# Antibody Fv designs against a Neisseriaceae Sel1 repeat protein

The target, a Sel1 repeat protein from Neisseriaceae (possibly one domain of it): MTSEFHPFQQLLTRAKAGDAECFYAVAVCYTTAYGVAADNEQALYWYKKAWKHQHDSETAMAIARIYFHQHNTRNAVYWLEKAVDLGDACAAFEYVQHLMNKKKIKSDILLWQLLTKVVASPDISDEQRNQAFDMIKELSKQ

The starting Fv: VH: EVQLQQSGAELVKPGASVKLSCTASGFTFTSSTIHWVKQRPEQGLEWIGRINPNNGFIKYDPKFQGKATITADTSSNSAYLQLSSLTSEDTAVYYCSRKDTSSPRFYWGQGTLVTVSA VL: DIQMTQSPSSLSASLGGKVTITCKASQDLFDELAWYQHKPGKGPRLLIHYADDLQPGIPSRFSGSGSGRDYSFSISNLEPEDIATYYCLQNDSPLTFGGGTKLEIK

The predicted pose of the binder on its target:
Amino acid sequence: MTSEFHPFQQLLTRAKAGDAECFYAVAVCYTTAYGVAADNEQALYWYKKAWKHQHDSETAMAIARIYFHQHNTRNAVYWLEKAVDLGDACAAFEYVQHLMNKKKIKSDILLWQLLTKVVASPDISDEQRNQAFDMIKELSKQ
Amino acid sequence: EVQLQQSGAELVKPGASVKLSCTASGFTFTSSTIHWVKQRPEQGLEWIGRINPNNGFIKYDPKFQGKATITADTSSNSAYLQLSSLTSEDTAVYYCSRKDTSSPRFYWGQGTLVTVSA
Amino acid sequence: DIQMTQSPSSLSASLGGKVTITCKASQDLFDELAWYQHKPGKGPRLLIHYADDLQPGIPSRFSGSGSGRDYSFSISNLEPEDIATYYCLQNDSPLTFGGGTKLEIK
Repeated sequence: MTSEFHPFQQLLTRAKAGDAECFYAVAVCYTTAYGVAADNEQALYWYKKAWKHQHDSETAMAIARIYFHQHNTRNAVYWLEKAVDLGDACAAFEYVQHLMNKKKIKSDILLWQLLTKVVASPDISDEQRNQAFDMIKELSKQ
Repeated sequence: EVQLQQSGAELVKPGASVKLSCTASGFTFTSSTIHWVKQRPEQGLEWIGRINPNNGFIKYDPKFQGKATITADTSSNSAYLQLSSLTSEDTAVYYCSRKDTSSPRFYWGQGTLVTVSA
Repeated sequence: DIQMTQSPSSLSASLGGKVTITCKASQDLFDELAWYQHKPGKGPRLLIHYADDLQPGIPSRFSGSGSGRDYSFSISNLEPEDIATYYCLQNDSPLTFGGGTKLEIK
């Protein structure tokens, strides 16, 4: 039960009044159970309002992770692709994994561009970078 | 006023290649994705692919991989569509379209007719 | 890949009447669906975005509705300039168009 003076309640009040700067923060509260019980449907509602106001990869990835946790791969990939289009390297790695698993292995320009960004990114773990190099080797055999 | 100006009509022979251009004015080119769309007579609109000049990503519809090559030149605020190994099925009007990276709004060029005739 | 099924493929209606066009997606589009008007010799014109948000300068006789996978578009008080082909569009990456609806005024 949330107190009227808890920081979450102040954020929620502002978000309900249309303060778009609060949308993302409210959604994070519902995801992490900060000042409110965890509720993924409420988190999705507020993340989608944040996305409509301003497209950023952090919001798209947050939505994708909720759908991944729900085993809704189709919806998760929908939002993952949005983060990739905005340049998120972690999203690019996950997207390449999805494309390689879903399609017969074929070289195409998007896969090469994504893999190049992944291997060069400081935001990718060494393990992920090595996996990306292995994918590059596999595509080069084509 | 935001405008996309496309290159003029093309009459080309089967087996040749053609390169179409789309030049933007009235906005920053790097804040947009540029899409190419094909329309044949009595047919619907078909998405060919897109380029995001800001991050360099290019994506094609699988039907157009190997047929189409999309490029961009940010210094001239232009995007290009090259079509290779032309056949009569490539006879169509080709549109470029701009989408702001943070918005669902699309702006469209006037179209370029490509006619492939022996 | 998202599939868009637009119905009907053609319509004939009277001046002053009302028409409704539907679009069904193969998955949830999260209201990220737009409606476009296309006339020969011109680029497509955006009418509605986010399923029901009418674009500035577009007459209020155009309207959109729907959510999830099922979306509708209506034109009331039909005028001669409404003769066009209308498309639904999933307007992010990749772009996916419905098959179009050719509207004629009888």

The site is mostly helical. One part brings together target K48, W51, K52, Y78, W79 and K82, with H55 in a nearby loop. Another includes the acidic E81 and D85, the hydrophobic V84, L110 and L114, and the polar Q113 and K117. The light chain covers the first part, and CDR-H2 covers much of the second.

All structures and effects here are predicted, and no binding measurements are involved. Numbering is sequential along each chain rather than by an antibody scheme. Each design is built on and compared with the reference, the best design so far, which is initially the starting Fv.

## Light-chain Y50H

Light-chain Y50, in CDR-L2, rests against target K52. With histidine here, predicted binding is greatly reduced. The complex cannot be modelled reliably, so the new contacts are unknown. Tyrosine's broad ring may cover the lysine's aliphatic stem better than a smaller, more polar imidazole can.

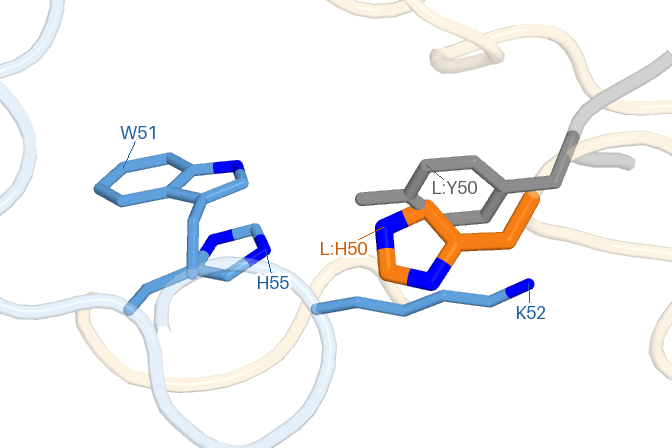
Light-chain Y50H near target W51, K52 and H55, with the old side chain gray, the new one orange and target residues blue. The close-ups each come from a single predicted structure, whose polar contacts are dashed; some don't hold up in repeat predictions, and the text doesn't count them.

## Heavy-chain R50G with light-chain F30L and S93Y

Heavy-chain R50 forms a salt bridge with target D85, and light-chain S93 hydrogen-bonds to the same carboxylate. Light-chain F30 nestles among target K48, Y67, N75, Y78 and W79. This design is expected to be a much weaker binder, and its placement is uncertain. Changing two partners of D85 at once is a plausible cause, but the swaps cannot be separated.

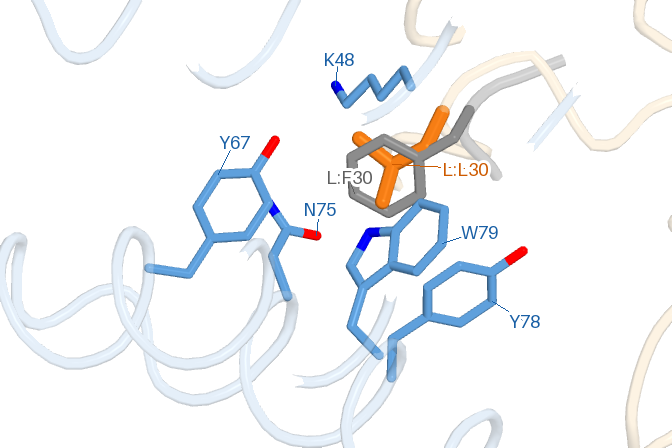
Light-chain F30L among target K48, Y67, N75, Y78 and W79.

## Light-chain E32W

In CDR-L1, light-chain E32 hydrogen-bonds to target W51 and Y78 and pairs with the charge of K82. Predicted affinity is lower with tryptophan. The new ring lies against target W51, K52 and H55, and the binding pose shifts. Heavy-chain F57 finds additional contacts, but CDR-H2 loses its hold on target K117 and a backbone hydrogen bond to Q113. Bulk apparently cannot replace a well-placed carboxylate.

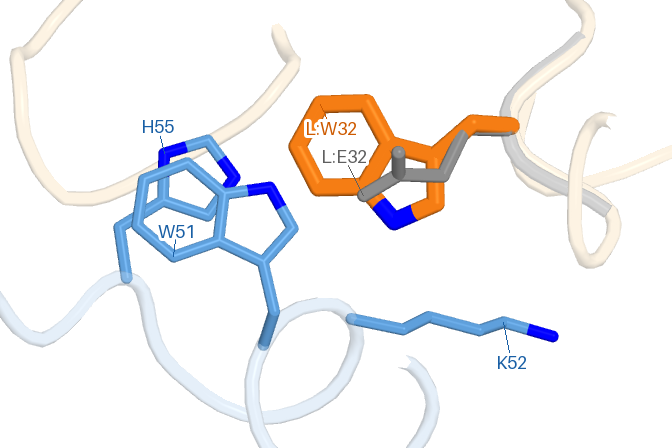
Light-chain E32W with target W51, K52 and H55, the old binder overlaid on the new pose.

## Light-chain S93D

This swap changes only light-chain S93, the CDR-L3 serine that hydrogen-bonds to target D85. Predicted binding is sharply reduced, and no dependable pose emerges. Aspartate is larger than serine and would probably put a negative charge beside D85, which already has light-chain D92 close by.

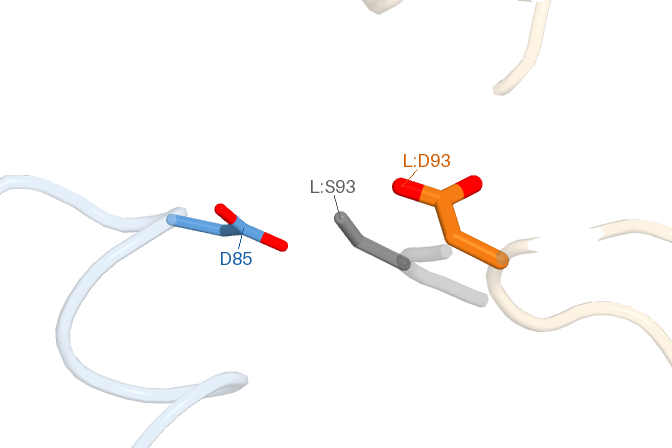
Light-chain S93D beside target D85.

## Light-chain Y50L

Leucine replaces the light-chain tyrosine that leans on target K52. Predicted affinity is far lower, with no trustworthy model of the contacts. Since histidine also does poorly, neither a small ring nor hydrophobicity alone seems sufficient. Tyrosine's reach, flat face or hydroxyl may be what counts.

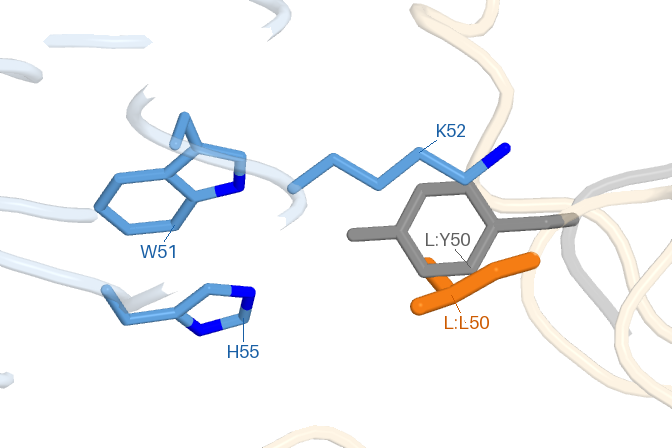
Light-chain Y50L near target W51, K52 and H55.

## Heavy-chain N52R, G56A and F57G

All three swaps fall in CDR-H2. Heavy-chain N52 hydrogen-bonds to the backbone of target D85, the G56 backbone bonds to target Q113, and F57 lies across target V84, L114 and K117. The result is expected to be a weaker binder, and its pose is unresolved. Lost hydrophobic cover, a crowded arginine or an altered loop shape could each contribute.

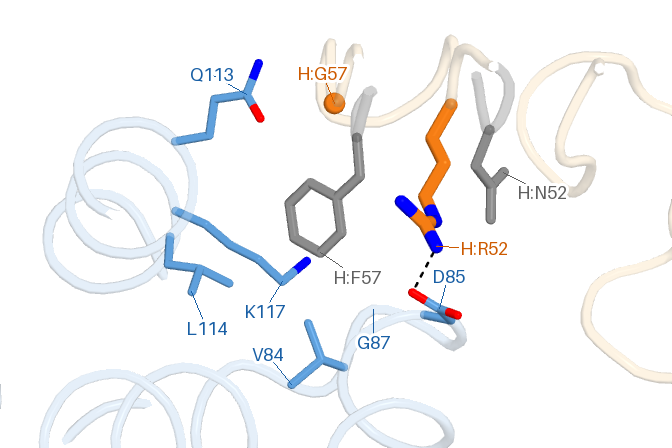
Heavy-chain F57G and N52R with target V84, D85, G87, Q113, L114 and K117.

## Heavy-chain S102D with light-chain F30V and D53T

Heavy-chain S102 only grazes target H55. Light-chain F30 occupies the pocket by target Y78 and W79, and light-chain D53 forms a salt bridge with target K52. Predicted binding is essentially unchanged.

Heavy-chain D102 brushes target H55 and L86, light-chain V30 contacts K48, W51 and W79, and light-chain T53 has no stable partner. CDR-H2 trades contacts at target Q113 and K117 for others at E81 and D85. The phenyl ring and the salt bridge thus seem dispensable in this combination, though gains may mask losses. The reference stays the same.

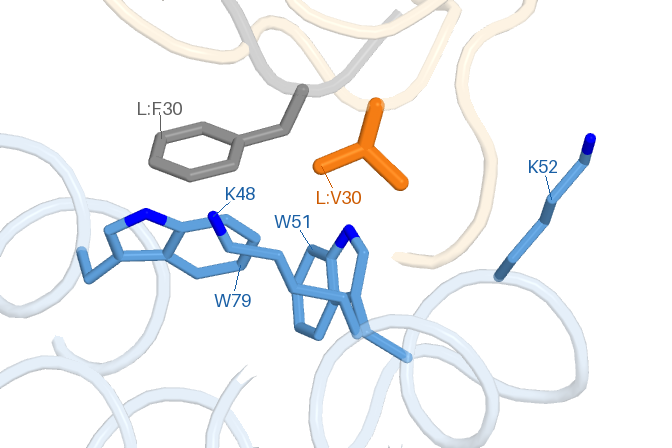
Light-chain F30V with target K48, W51, K52 and W79, the old binder overlaid on the new pose.

## Heavy-chain F57W with light-chain L29K and S93G

Heavy-chain F57 covers target V84, L114 and K117, the light-chain L29 backbone bonds to target Y78, and light-chain S93 bonds to target D85. Together these swaps give much lower predicted affinity and no credible pose. Tryptophan may be too bulky, lysine may disturb CDR-L1, and glycine lacks serine's hydroxyl, but none can be singled out.

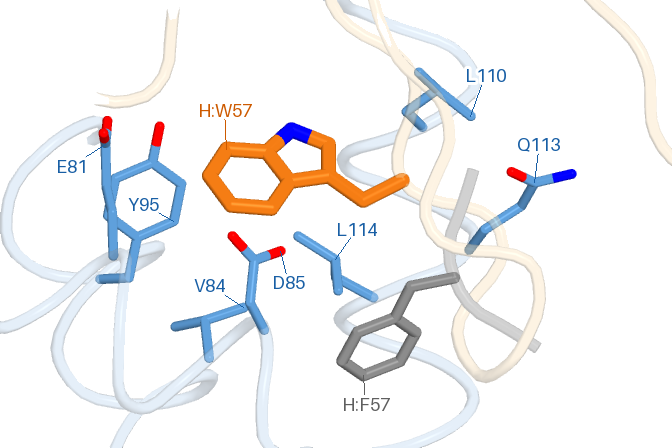
Heavy-chain F57W with target E81, V84, D85, Y95, L110, Q113 and L114.

## Light-chain S93K

Here a positive side chain replaces the light-chain serine bonded to target D85. Predicted binding is strongly reduced, and the model is too uncertain to show whether a salt bridge forms. With both lysine and aspartate faring badly, the position likely needs a small, neutral hydrogen-bonding group. That also fits the designs containing tyrosine or glycine here.

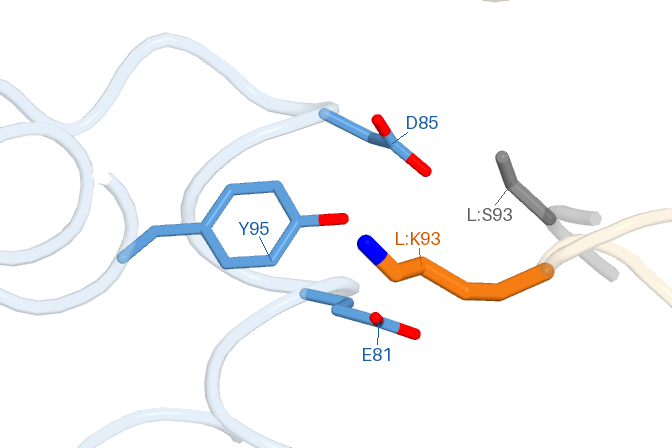
Light-chain S93K with target E81, D85 and Y95, the variant overlaid on the earlier pose.

## Heavy-chain S103T and P104G with light-chain F30H

In CDR-H3, heavy-chain S103 makes only glancing contact with target H55, and P104 has no steady partner. Light-chain F30 sits in its pocket of aromatic and polar target residues. Predicted binding is improved, and this design becomes the reference.

Light-chain H30 keeps the phenylalanine's neighbours and adds hydrogen bonds to target K48 and N75. The backbones of heavy-chain S102 and T103 now bond to target H55, which G104 just reaches, while heavy-chain K59 loses its salt bridge with target E81. A polar ring may suit the mixed pocket, and glycine may let CDR-H3 settle against H55. The credit belongs to the set.

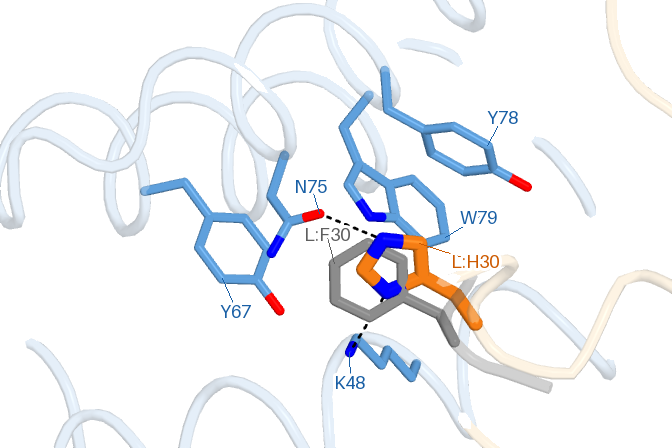
Light-chain F30H among target K48, Y67, N75, Y78 and W79.

## Heavy-chain I58V with light-chain D28E and Y50H

The heavy-chain I58 backbone bonds to target Q113, light-chain D28 skims target N75 and Y78, and light-chain Y50 rests on target K52. Against the new reference, this is expected to be a far weaker binder, with no reliable pose. Y50H was very costly alone and could explain the result, leaving the two conservative swaps unjudged.

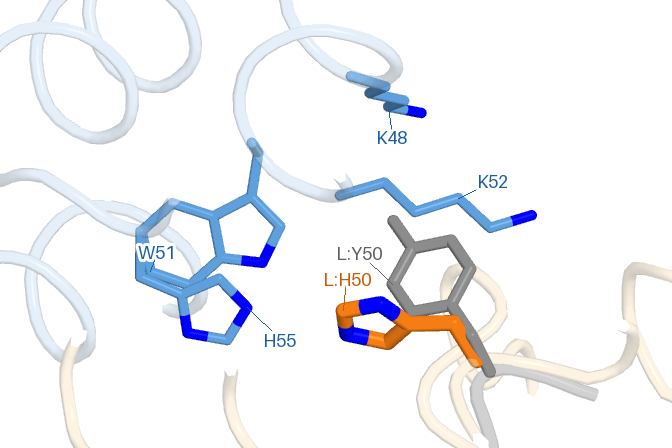
Light-chain Y50H near target K48, W51, K52 and H55.

## Heavy-chain T101L

Heavy-chain T101, in CDR-H3, has only faint contact with target H55 and L86. With leucine, predicted affinity is higher, and the swap joins the reference. L101 sits against target D85, while hydrogen bonds appear between the heavy-chain G56 backbone and target Q113 and between light-chain Y50 and target W51. The longer side chain probably fills spare room and seats the Fv more snugly.

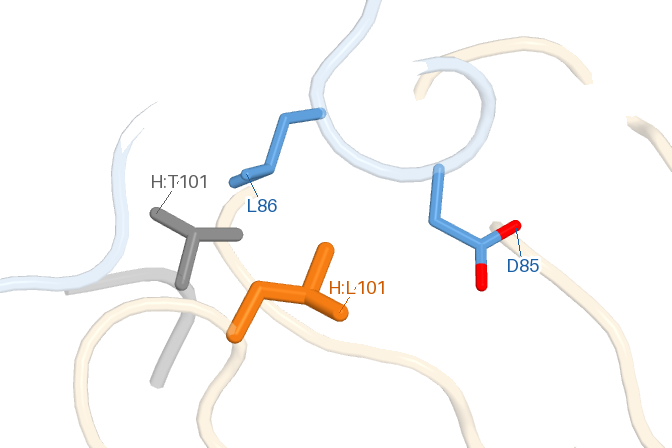
Heavy-chain T101L with target D85 and L86.

## Heavy-chain T28S

Heavy-chain T28, in CDR-H1, makes no lasting contact with the target. Predicted binding is about the same with serine, so the swap is not kept. Serine has no steady contact either, and a methyl group away from the interface presumably matters little.

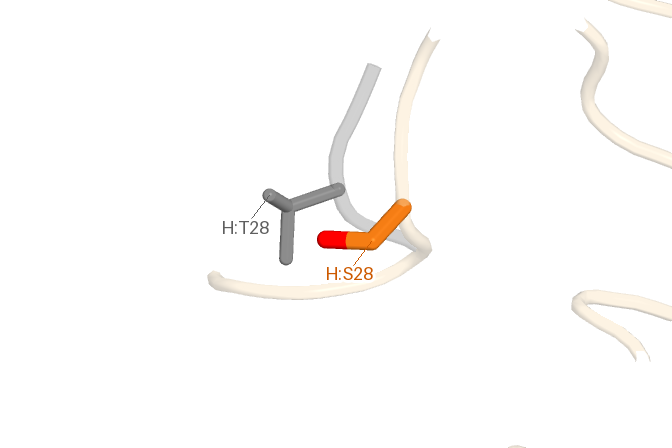
Heavy-chain T28S, with no target residue near enough to draw.

## Heavy-chain P53L, F57I and D100E

Heavy-chain P53 and D100 have no stable target partners, while F57 spans target V84, Q113, L114 and K117. This design is expected to be a stronger binder and becomes the reference.

Heavy-chain I57 contacts just Q113 and L114, and L53 and E100 still have no steady contacts. Heavy-chain N54 and N55 gain hydrogen bonds to the backbones of target L86 and V84, respectively, while G56 loses its bond to Q113. Removing proline and trimming residue 57 may let CDR-H2 lie closer to the target, although no swap is isolated.

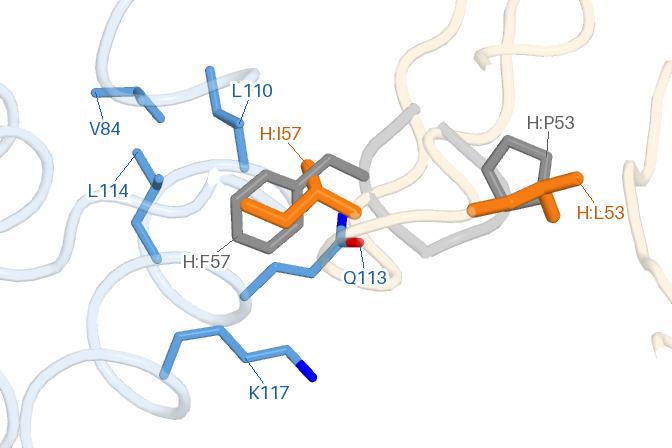
Heavy-chain F57I and P53L with target V84, L110, Q113, L114 and K117.

## The final design

The best design overall: VH: EVQLQQSGAELVKPGASVKLSCTASGFTFTSSTIHWVKQRPEQGLEWIGRINLNNGIIKYDPKFQGKATITADTSSNSAYLQLSSLTSEDTAVYYCSRKELSTGRFYWGQGTLVTVSA VL: DIQMTQSPSSLSASLGGKVTITCKASQDLHDELAWYQHKPGKGPRLLIHYADDLQPGIPSRFSGSGSGRDYSFSISNLEPEDIATYYCLQNDSPLTFGGGTKLEIK

It carries heavy-chain P53L, F57I, D100E, T101L, S103T and P104G, plus light-chain F30H. Its predicted affinity is much higher than that of the starting Fv, and its interface is modelled with confidence.

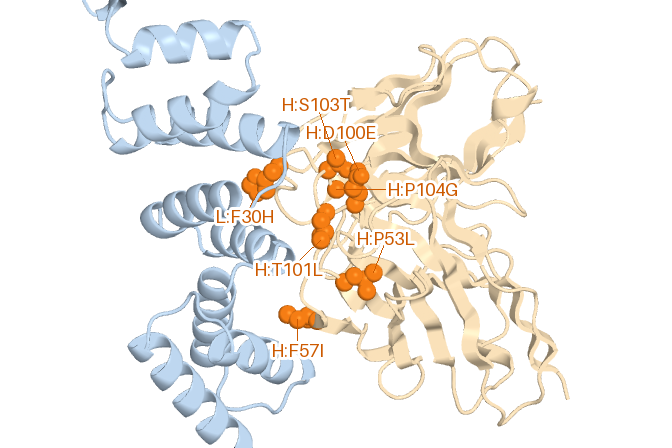
The final complex, with the target pale blue, the binder pale orange and side chains that differ from the start as orange spheres.

## What this target wants from a binder

On the light chain, the predictions favor tyrosine at 50 against target K52, glutamate at 32 among target W51, Y78 and K82, and serine at 93. The serine's bond to target D85 is not among the final contacts, so its small size may matter as much as its hydroxyl. Histidine at 30 appears well matched to the pocket by target K48, N75 and W79, though it is only tested alongside other swaps.

On the heavy chain, the favored design keeps R50 paired with target D85 and places leucine at 101 against that residue. Asparagines at 52, 54 and 55 bond to the target backbone from V84 to L86, a medium-sized hydrophobic side chain at 57 meets target L114, and the CDR-H3 backbone engages target H55.

The predictions argue against either charge at light-chain 93, histidine or leucine at light-chain 50, and tryptophan at light-chain 32. Glycine and tryptophan at heavy-chain 57 are also suspect, on the weaker evidence of combined swaps.